Side-chain replacements in a minibinder against FAD synthase

The target was FAD synthase from Savagea: MKVYGENELDLDGAIVTIGAFDGLHRGHQQLIQKAQQRAELWGVPLVVYTFDPPPKVFFQNKQLLTPLEEKCQFLRNMQVDYTIFARFDEKYAARSAEKFIEELQRLRPMEVWVGDDFKFGKDQRGTAHMLREHFCTHEFEEITCRAGLRISSSRIRELLEKNQQALANDLLNREAVAMIRGK

The starting binder was a 93-residue minibinder: MSDEELRRFARELAERNGPLVERAIERERRKYGDVDVDEALEGFAIQFAKSDLIDERGHLPTEAELREYFAKRGFSFERAKERQAEAAVRRLQ

Co-folded model of the target and the binder:
């Protein structure tokens, strides 16, 4: 797996999936797996575009579920071809939605895959609708656990705070959660 | 199934996937130079069928599922495979 920062990668075609992917929980894994199926279909690389730190960690001081090194290893084990770790600082957070789209155009995406309610760019002005104006864009629908509850990073953080390790591991689909520390 | 029938079938699949077809042809042209569009669409017939099956079933289709897909629509999966292979060989030149 090849790793890049923002504005460092040019490709002649790719499937691109974008997200904070904090925790790489079962919902994130399903989104990435769907994008992999599309990449295999077209014989193009899969690019995972993600952030370091995740935006919610940067803005809201939320507990980090997956350290950078673990996220990188997890994506490598999923056989992702390229990962972009955009440095999410004040400068990056001030970038317009249009600048983000210009960066993505350098990959020449055949398809862009995002979760529902995906937002990007300064003040979250970028939406999946805006992505569809420039790319063949797919929104991957909400994923629930076996109990019918939505899988989310916030739900996982709550379970860890309550020491409900087994349930948190189930939503993360792995054992690594016990080693994750807030911040 | 004749080559003309496969071409018509491929065009019908392409019409359902307009933006994706545009990207696929654009990529093909960048990678291999001048491209006969009708020939390229015929070579994509299996990819478009796979795309439909992924949307319907949520996973990459098996060969048996692809054969069923073509048979239900009155077309030969074997002929589509031959055409894809012929297109692939031509691209290596």
């Amino acid at each position: 797996m090849k790793v890049y920062g923002e504005n460092e990668l040019d490709l002649d075609g790719a499937i691109v999936t974008i997200g904070a992917f904090d925790g790489l929980h079962r919902g994130h894994q399903q989104l990435i797996q769907k994008a992999q199926q599309r990449a295999e279909l077209w014989g193009v690389p899969l690019v995972v575009y993600t952030f370091d730190p995740p935006p919610k960690v940067f803005f809201q001081n939320k507990q980090l579920l997956t350290p950078l090194e673990e996220k990188c290893q997890f994506l490598r084990n999923m056989q992702v071809d390229y990962t972009i770790f955009a440095r999410f600082d004040e400068k990056y957070a001030a970038r317009s939605a249009e600048k983000f789209i210009e960066e993505l155009q350098r990959l020449r995406p055949m398809e862009v895959w995002v979760g529902d309610d995906f937002k990007f760019g300064k003040d979250q002005r970028g939406t999946a609708h805006m992505l569809r104006e420039h790319f063949c864009t797919h929104e991957f629908e909400e994923i629930t656990c076996r109990a019918g509850l939505r899988i989310s990073s916030s739900r996982i953080r709550e379970l860890l705070e309550k020491n409900q390790q087994a349930l948190a591991n189930d939503l993360l689909n792995r054992e690594a959660v016990a080693m994750i520390r807030g911040k | 199934m004749s080559d003309e029938e496969l071409r018509r079938f491929a065009r019908e699949l392409a019409e359902r996937n307009g933006p994706l077809v545009e990207r696929a042809i654009e990529r093909e042209r960048r990678k291999y130079g001048d491209v006969d569009v009708d020939e390229a669409l015929e070579g994509f017939a299996i990819q478009f069928a796979k795309s439909d099956l992924i949307d319907e079933r949520g996973h990459l289709p098996t060969e048996a599922e692809l054969r069923e897909y073509f048979a239900k629509r009155g077309f030969s999966f074997e002929r589509a495979k031959e055409r894809q292979a012929e297109a692939a060989v031509r691209r290596l030149q």

All structures and outcomes described here were computed, and none was measured in an experiment.

The first round made the replacement L20M in the binder's second helix, where leucine lay against target W42 and E111. Once it was made, the binder was predicted to grip more loosely than the reference, the best design so far and at this point the starting one. The variant could not be placed reliably; perhaps flexible methionine fitted less well than a branched side chain.

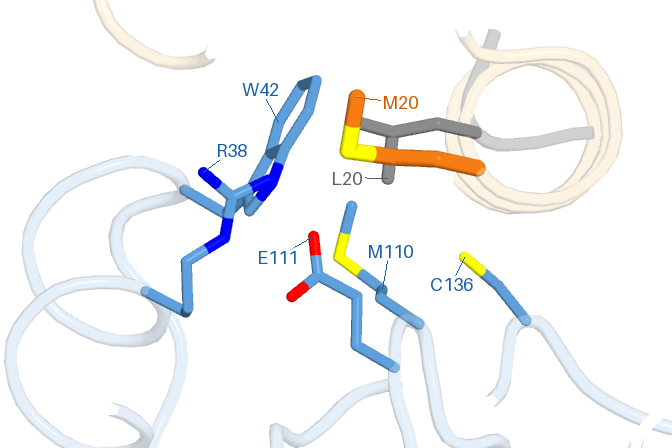
L20M near target R38, W42, M110, E111 and C136, with the old side chain gray, the new one orange and target residues blue. In every panel, a dashed line is a polar contact in that particular model; the text goes by what most predictions agree on, which may be fewer bonds.

Round two combined L20K, Q47G and K81L. Binder L20 touched target W42 and E111, binder Q47 touched target L41 and W42, and binder K81 had no lasting contact. The model indicated impaired binding and gave no dependable structure. Adding charge and removing a side chain beside the tryptophan may both have hurt.

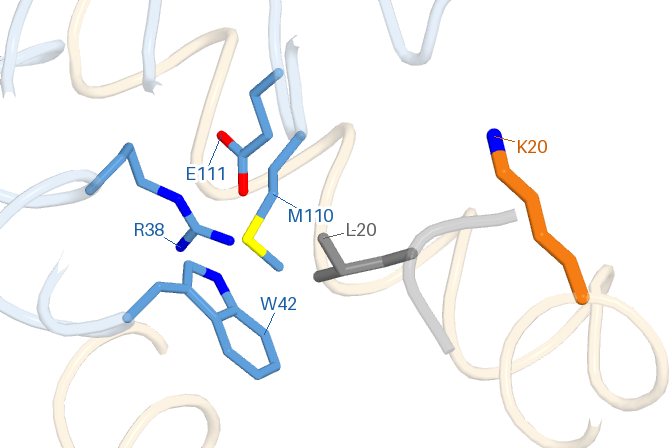
L20K, laid onto the earlier design's pose, with target R38, W42, M110 and E111.

Round three introduced E26D at a second-helix position with no steady partner on the target. Predicted binding held about level, and the reference was retained. The variant's placement was uncertain, but little effect was plausible for a change that preserved charge.

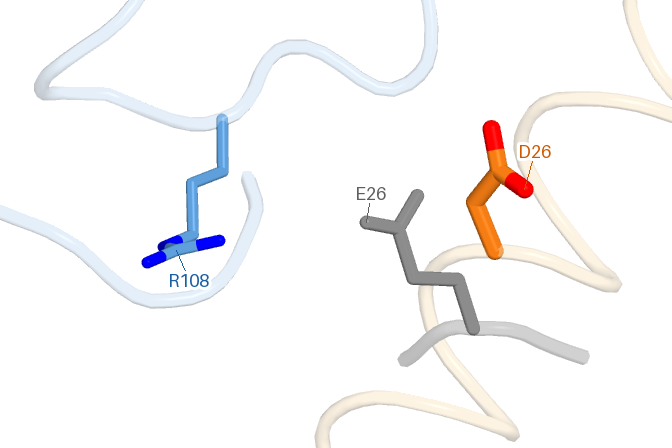
E26D with target R108.

In round four, K50N replaced a third-helix lysine that rested on target L41. With this change, the binder was expected to hold the target more loosely than the reference did. No reliable pose emerged; asparagine may have been too short and polar to cover the leucine.

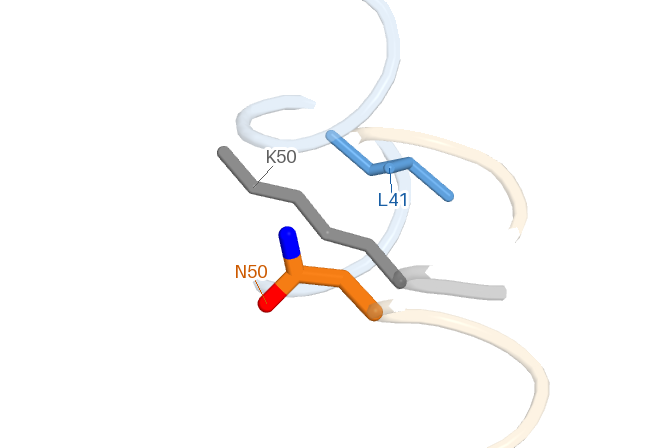
K50N, laid onto the earlier design's pose, with target L41.

Round five paired F44K and F48I, replacing two third-helix phenylalanines that met target W42. The computed result was impaired binding. The new contacts were unresolved, and although lost aromatic packing was a likely cause, neither replacement could be blamed alone.

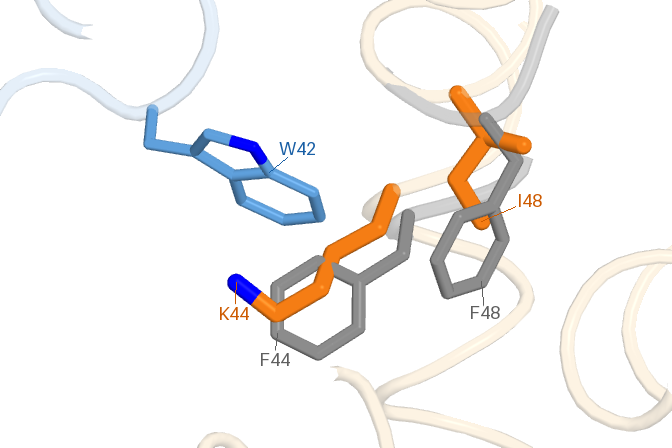
F44K and F48I, laid onto the earlier design's pose, with target W42.

Round six made Q47I in the third helix and L60M in a loop. The glutamine had touched target L41 and W42, and the leucine target Q37 and E40. Introducing both gave tighter predicted binding, and this design became the reference. Binder I47 kept both partners, M60 kept only target E40, and binder R27 gained a hydrogen bond to the backbone of target D12. Isoleucine probably suited its hydrophobic neighbors better, though its effect was not isolated.

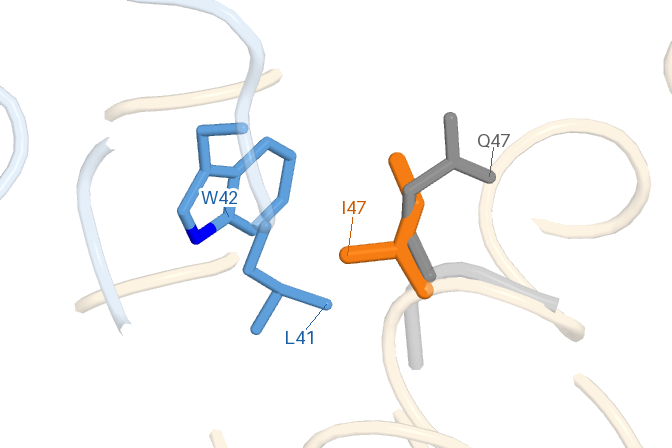
Q47I with target L41 and W42.

Round seven combined L20F, R23E and R30K. Binder L20 met target W42 and E111, and binder R23 met target M110. Binder R30 formed a salt bridge with target D12 while lying against the like-charged target R108. Once these were replaced, the modelled grip was far looser than that of the reference. No trustworthy pose was available to separate the effects of added bulk, reversed charge and a changed salt-bridge partner.

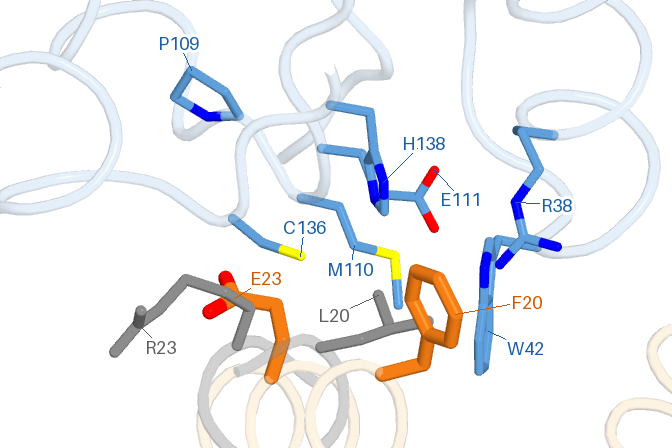
L20F and R23E with target R38, W42, P109, M110, E111, C136 and H138.

Round eight applied L20F alone to the leucine beside target W42 and E111. The model reported impaired binding, without a settled structure. The ring may have been too bulky, and the milder loss suggested that R23E, R30K or both had also hurt in round seven.

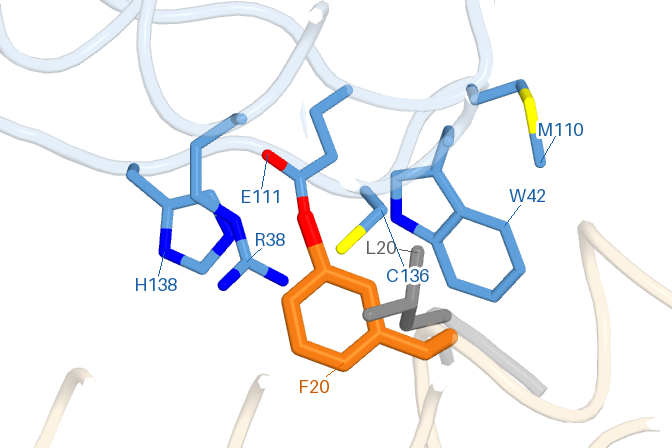
L20F with target R38, W42, M110, E111, C136 and H138.

Round nine paired L20Y, at the same site, with I54M, whose third-helix isoleucine only grazed target K34 and Q37. Introducing them led to looser predicted binding. The tyrosine kept target W42 and E111, reached target C136 and hydrogen-bonded to target H138, while the methionine lay on target Q37. However, binder F48 left target W42, and binder D55 lost its salt bridge with target K34. These losses may have outweighed the gains.

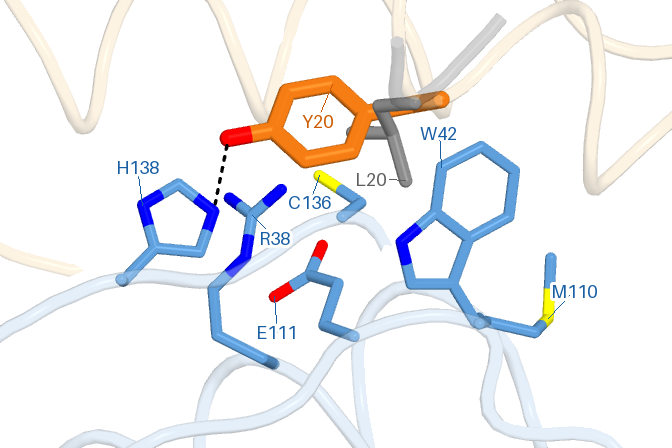
L20Y with target R38, W42, M110, E111, C136 and H138.

In round ten, K50R replaced the lysine lying on target L41. With arginine there, the binder was predicted to grip far more loosely than the reference, and could not be positioned with confidence. Since asparagine had also fared poorly, lysine's slender shape seemed to matter beyond its charge.

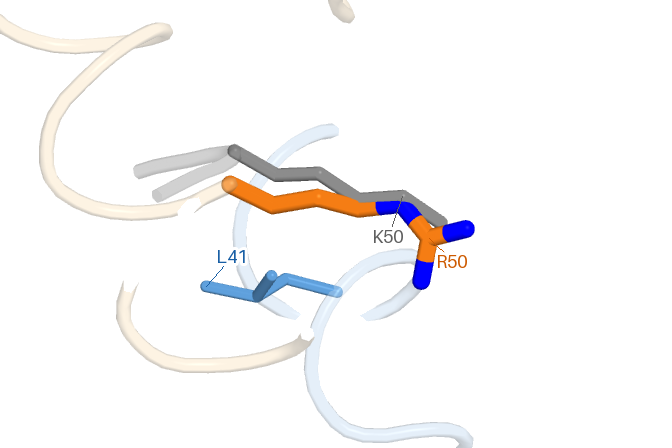
K50R with target L41.

Round eleven tested L20Y by itself, again replacing the leucine against target W42 and E111. The calculation returned impaired binding and no clear pose. Tyrosine was thus unfavorable even without I54M, possibly because of its size.

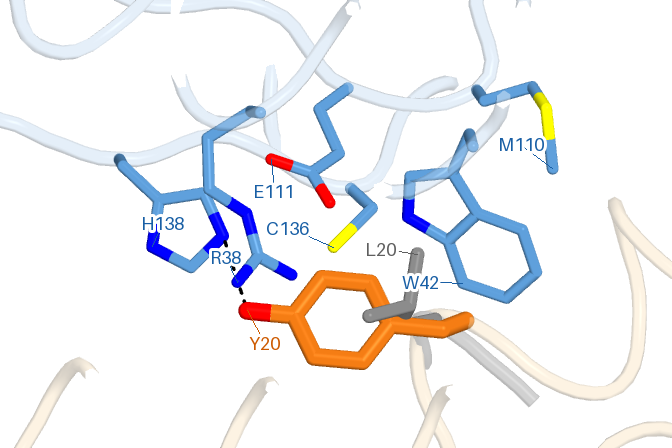
L20Y with target R38, W42, M110, E111, C136 and H138.

Round twelve shortened that same leucine with L20A. What followed in the model was looser binding. Alanine still touched target W42 but no longer E111, and binder F48 lost its contact with the tryptophan. A methyl group was probably too small to fill the site.

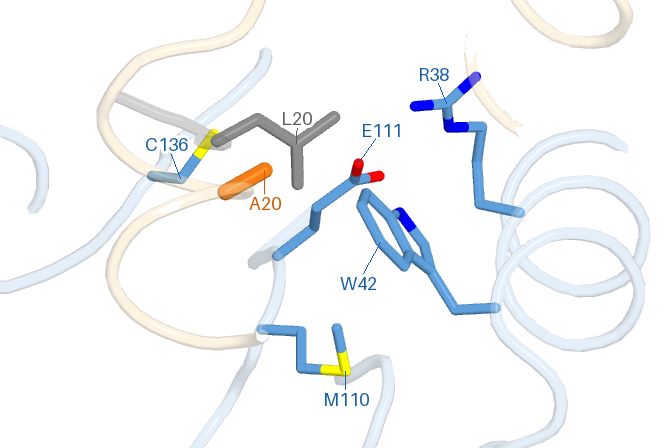
L20A with target R38, W42, M110, E111 and C136.

Round thirteen combined K31R, G43A and A45L. Binder K31, in the second helix, only brushed target D12, and binder G43 and A45, in the third, had no persistent contacts. Once all were made, the binder was predicted to grip more tightly than the reference, and the three were carried forward. The new arginine formed a salt bridge with target D12, while the other two still had no steady partners. The bridge may have helped, as may a helix stiffened by losing glycine, but their shares were unknown.

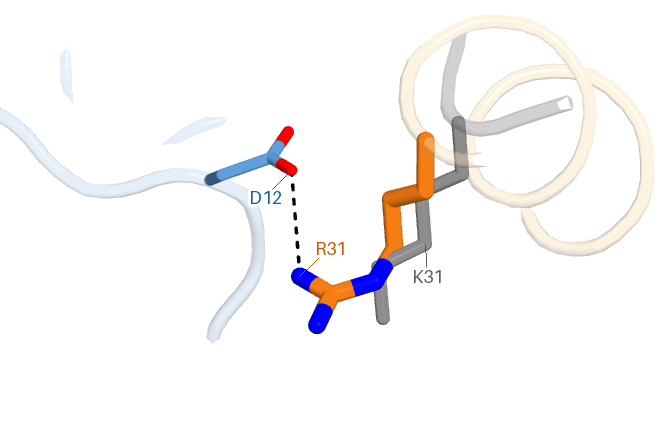
K31R with target D12.

Round fourteen made L20V, where leucine now touched target W42, M110 and E111. The model indicated greatly improved binding, and the variant became the reference. Valine kept the same partners, and binder R27 gained contact with target V44. The contacts did not fully explain so large a gain. Compact valine may have let the helix settle, filling space that alanine left empty without the crowding of longer side chains.

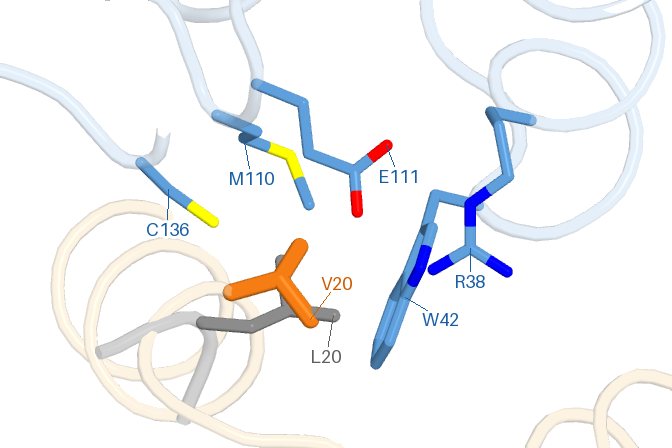
L20V with target R38, W42, M110, E111 and C136.

Round fifteen paired R27M with I54K. The arginine had hydrogen-bonded to the backbone of target D12 and leaned on target V44, while the isoleucine scarcely reached target Q37. Introducing the pair produced far looser predicted binding. Methionine touched target V44 and M110, and lysine target Q37, but binder V20 lost target M110 and binder F48 lost target W42. The missing hydrogen bond was a plausible cause, although I54K could have contributed.

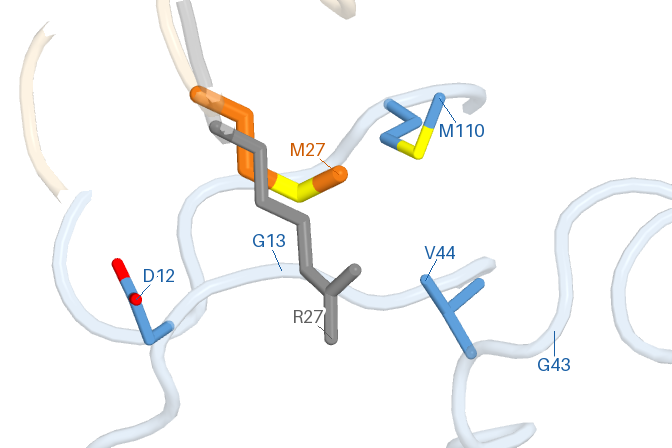
R27M with target D12, G13, G43, V44 and M110.

In round sixteen, P19E replaced a second-helix proline that lay against target C136. With it made, the binder was expected to grip about as tightly as the reference, which was kept. Glutamate made the same contact, suggesting that proline's ring was not required.

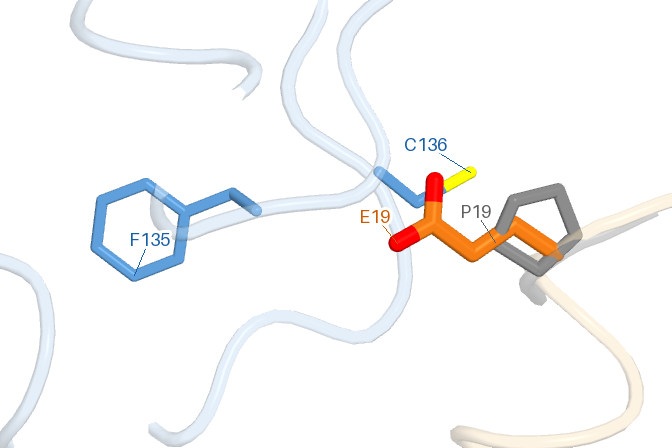
P19E with target F135 and C136.

Round seventeen applied F44M to a phenylalanine resting on target W42. The model showed essentially unaltered binding, and the reference stood. Methionine still met the tryptophan, though binder F48 no longer did, so a flexible hydrophobic chain seemed an adequate substitute.

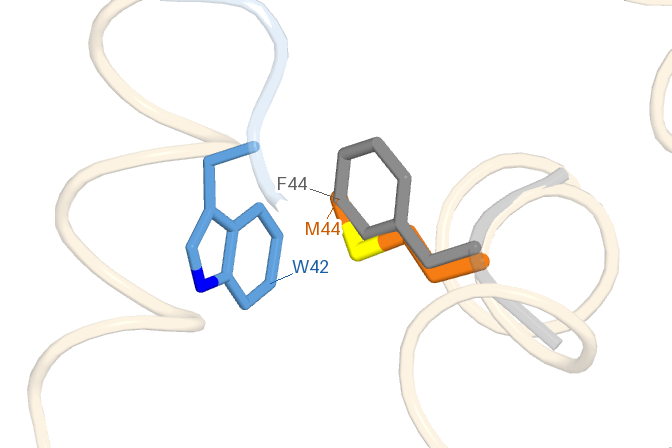
F44M with target W42.

The best design overall came from round fourteen and carried L20V, K31R, G43A, A45L, Q47I and L60M. It had a confidently modelled interface and was predicted to bind far better than the starting binder.

Its sequence was: MSDEELRRFARELAERNGPVVERAIERERRRYGDVDVDEALEAFLIIFAKSDLIDERGHMPTEAELREYFAKRGFSFERAKERQAEAAVRRLQ

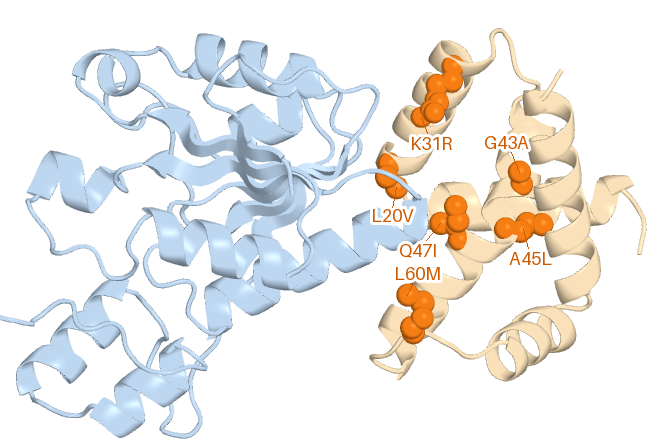
The final complex, with the target pale blue, the binder pale orange and side chains that differ from the start as orange spheres.

Taken together, the predictions favored hydrophobic cover for target L41 and W42, supplied by binder V20, A24, F44, I47, F48 and the carbon chain of K50. Binder position 20 did best with small, branched valine, whereas alanine, methionine and aromatic rings all fell below leucine. Position 44 tolerated methionine, position 19 tolerated glutamate, and position 50 preferred lysine to asparagine or arginine. Isoleucine at 47 was favored, though tested only alongside M60.

Around this patch, the favored design had binder S51 hydrogen-bonded to target R38, binder R23 against target M110, and binder R27 and R30 engaging the backbone and charge of target D12, respectively. Binder R31 bridged to that aspartate when introduced, but was not among the final contacts. The predictions argued against bulk at binder position 20 and, from combined replacements only, against placing lysine beside target W42 or giving up the second-helix arginines.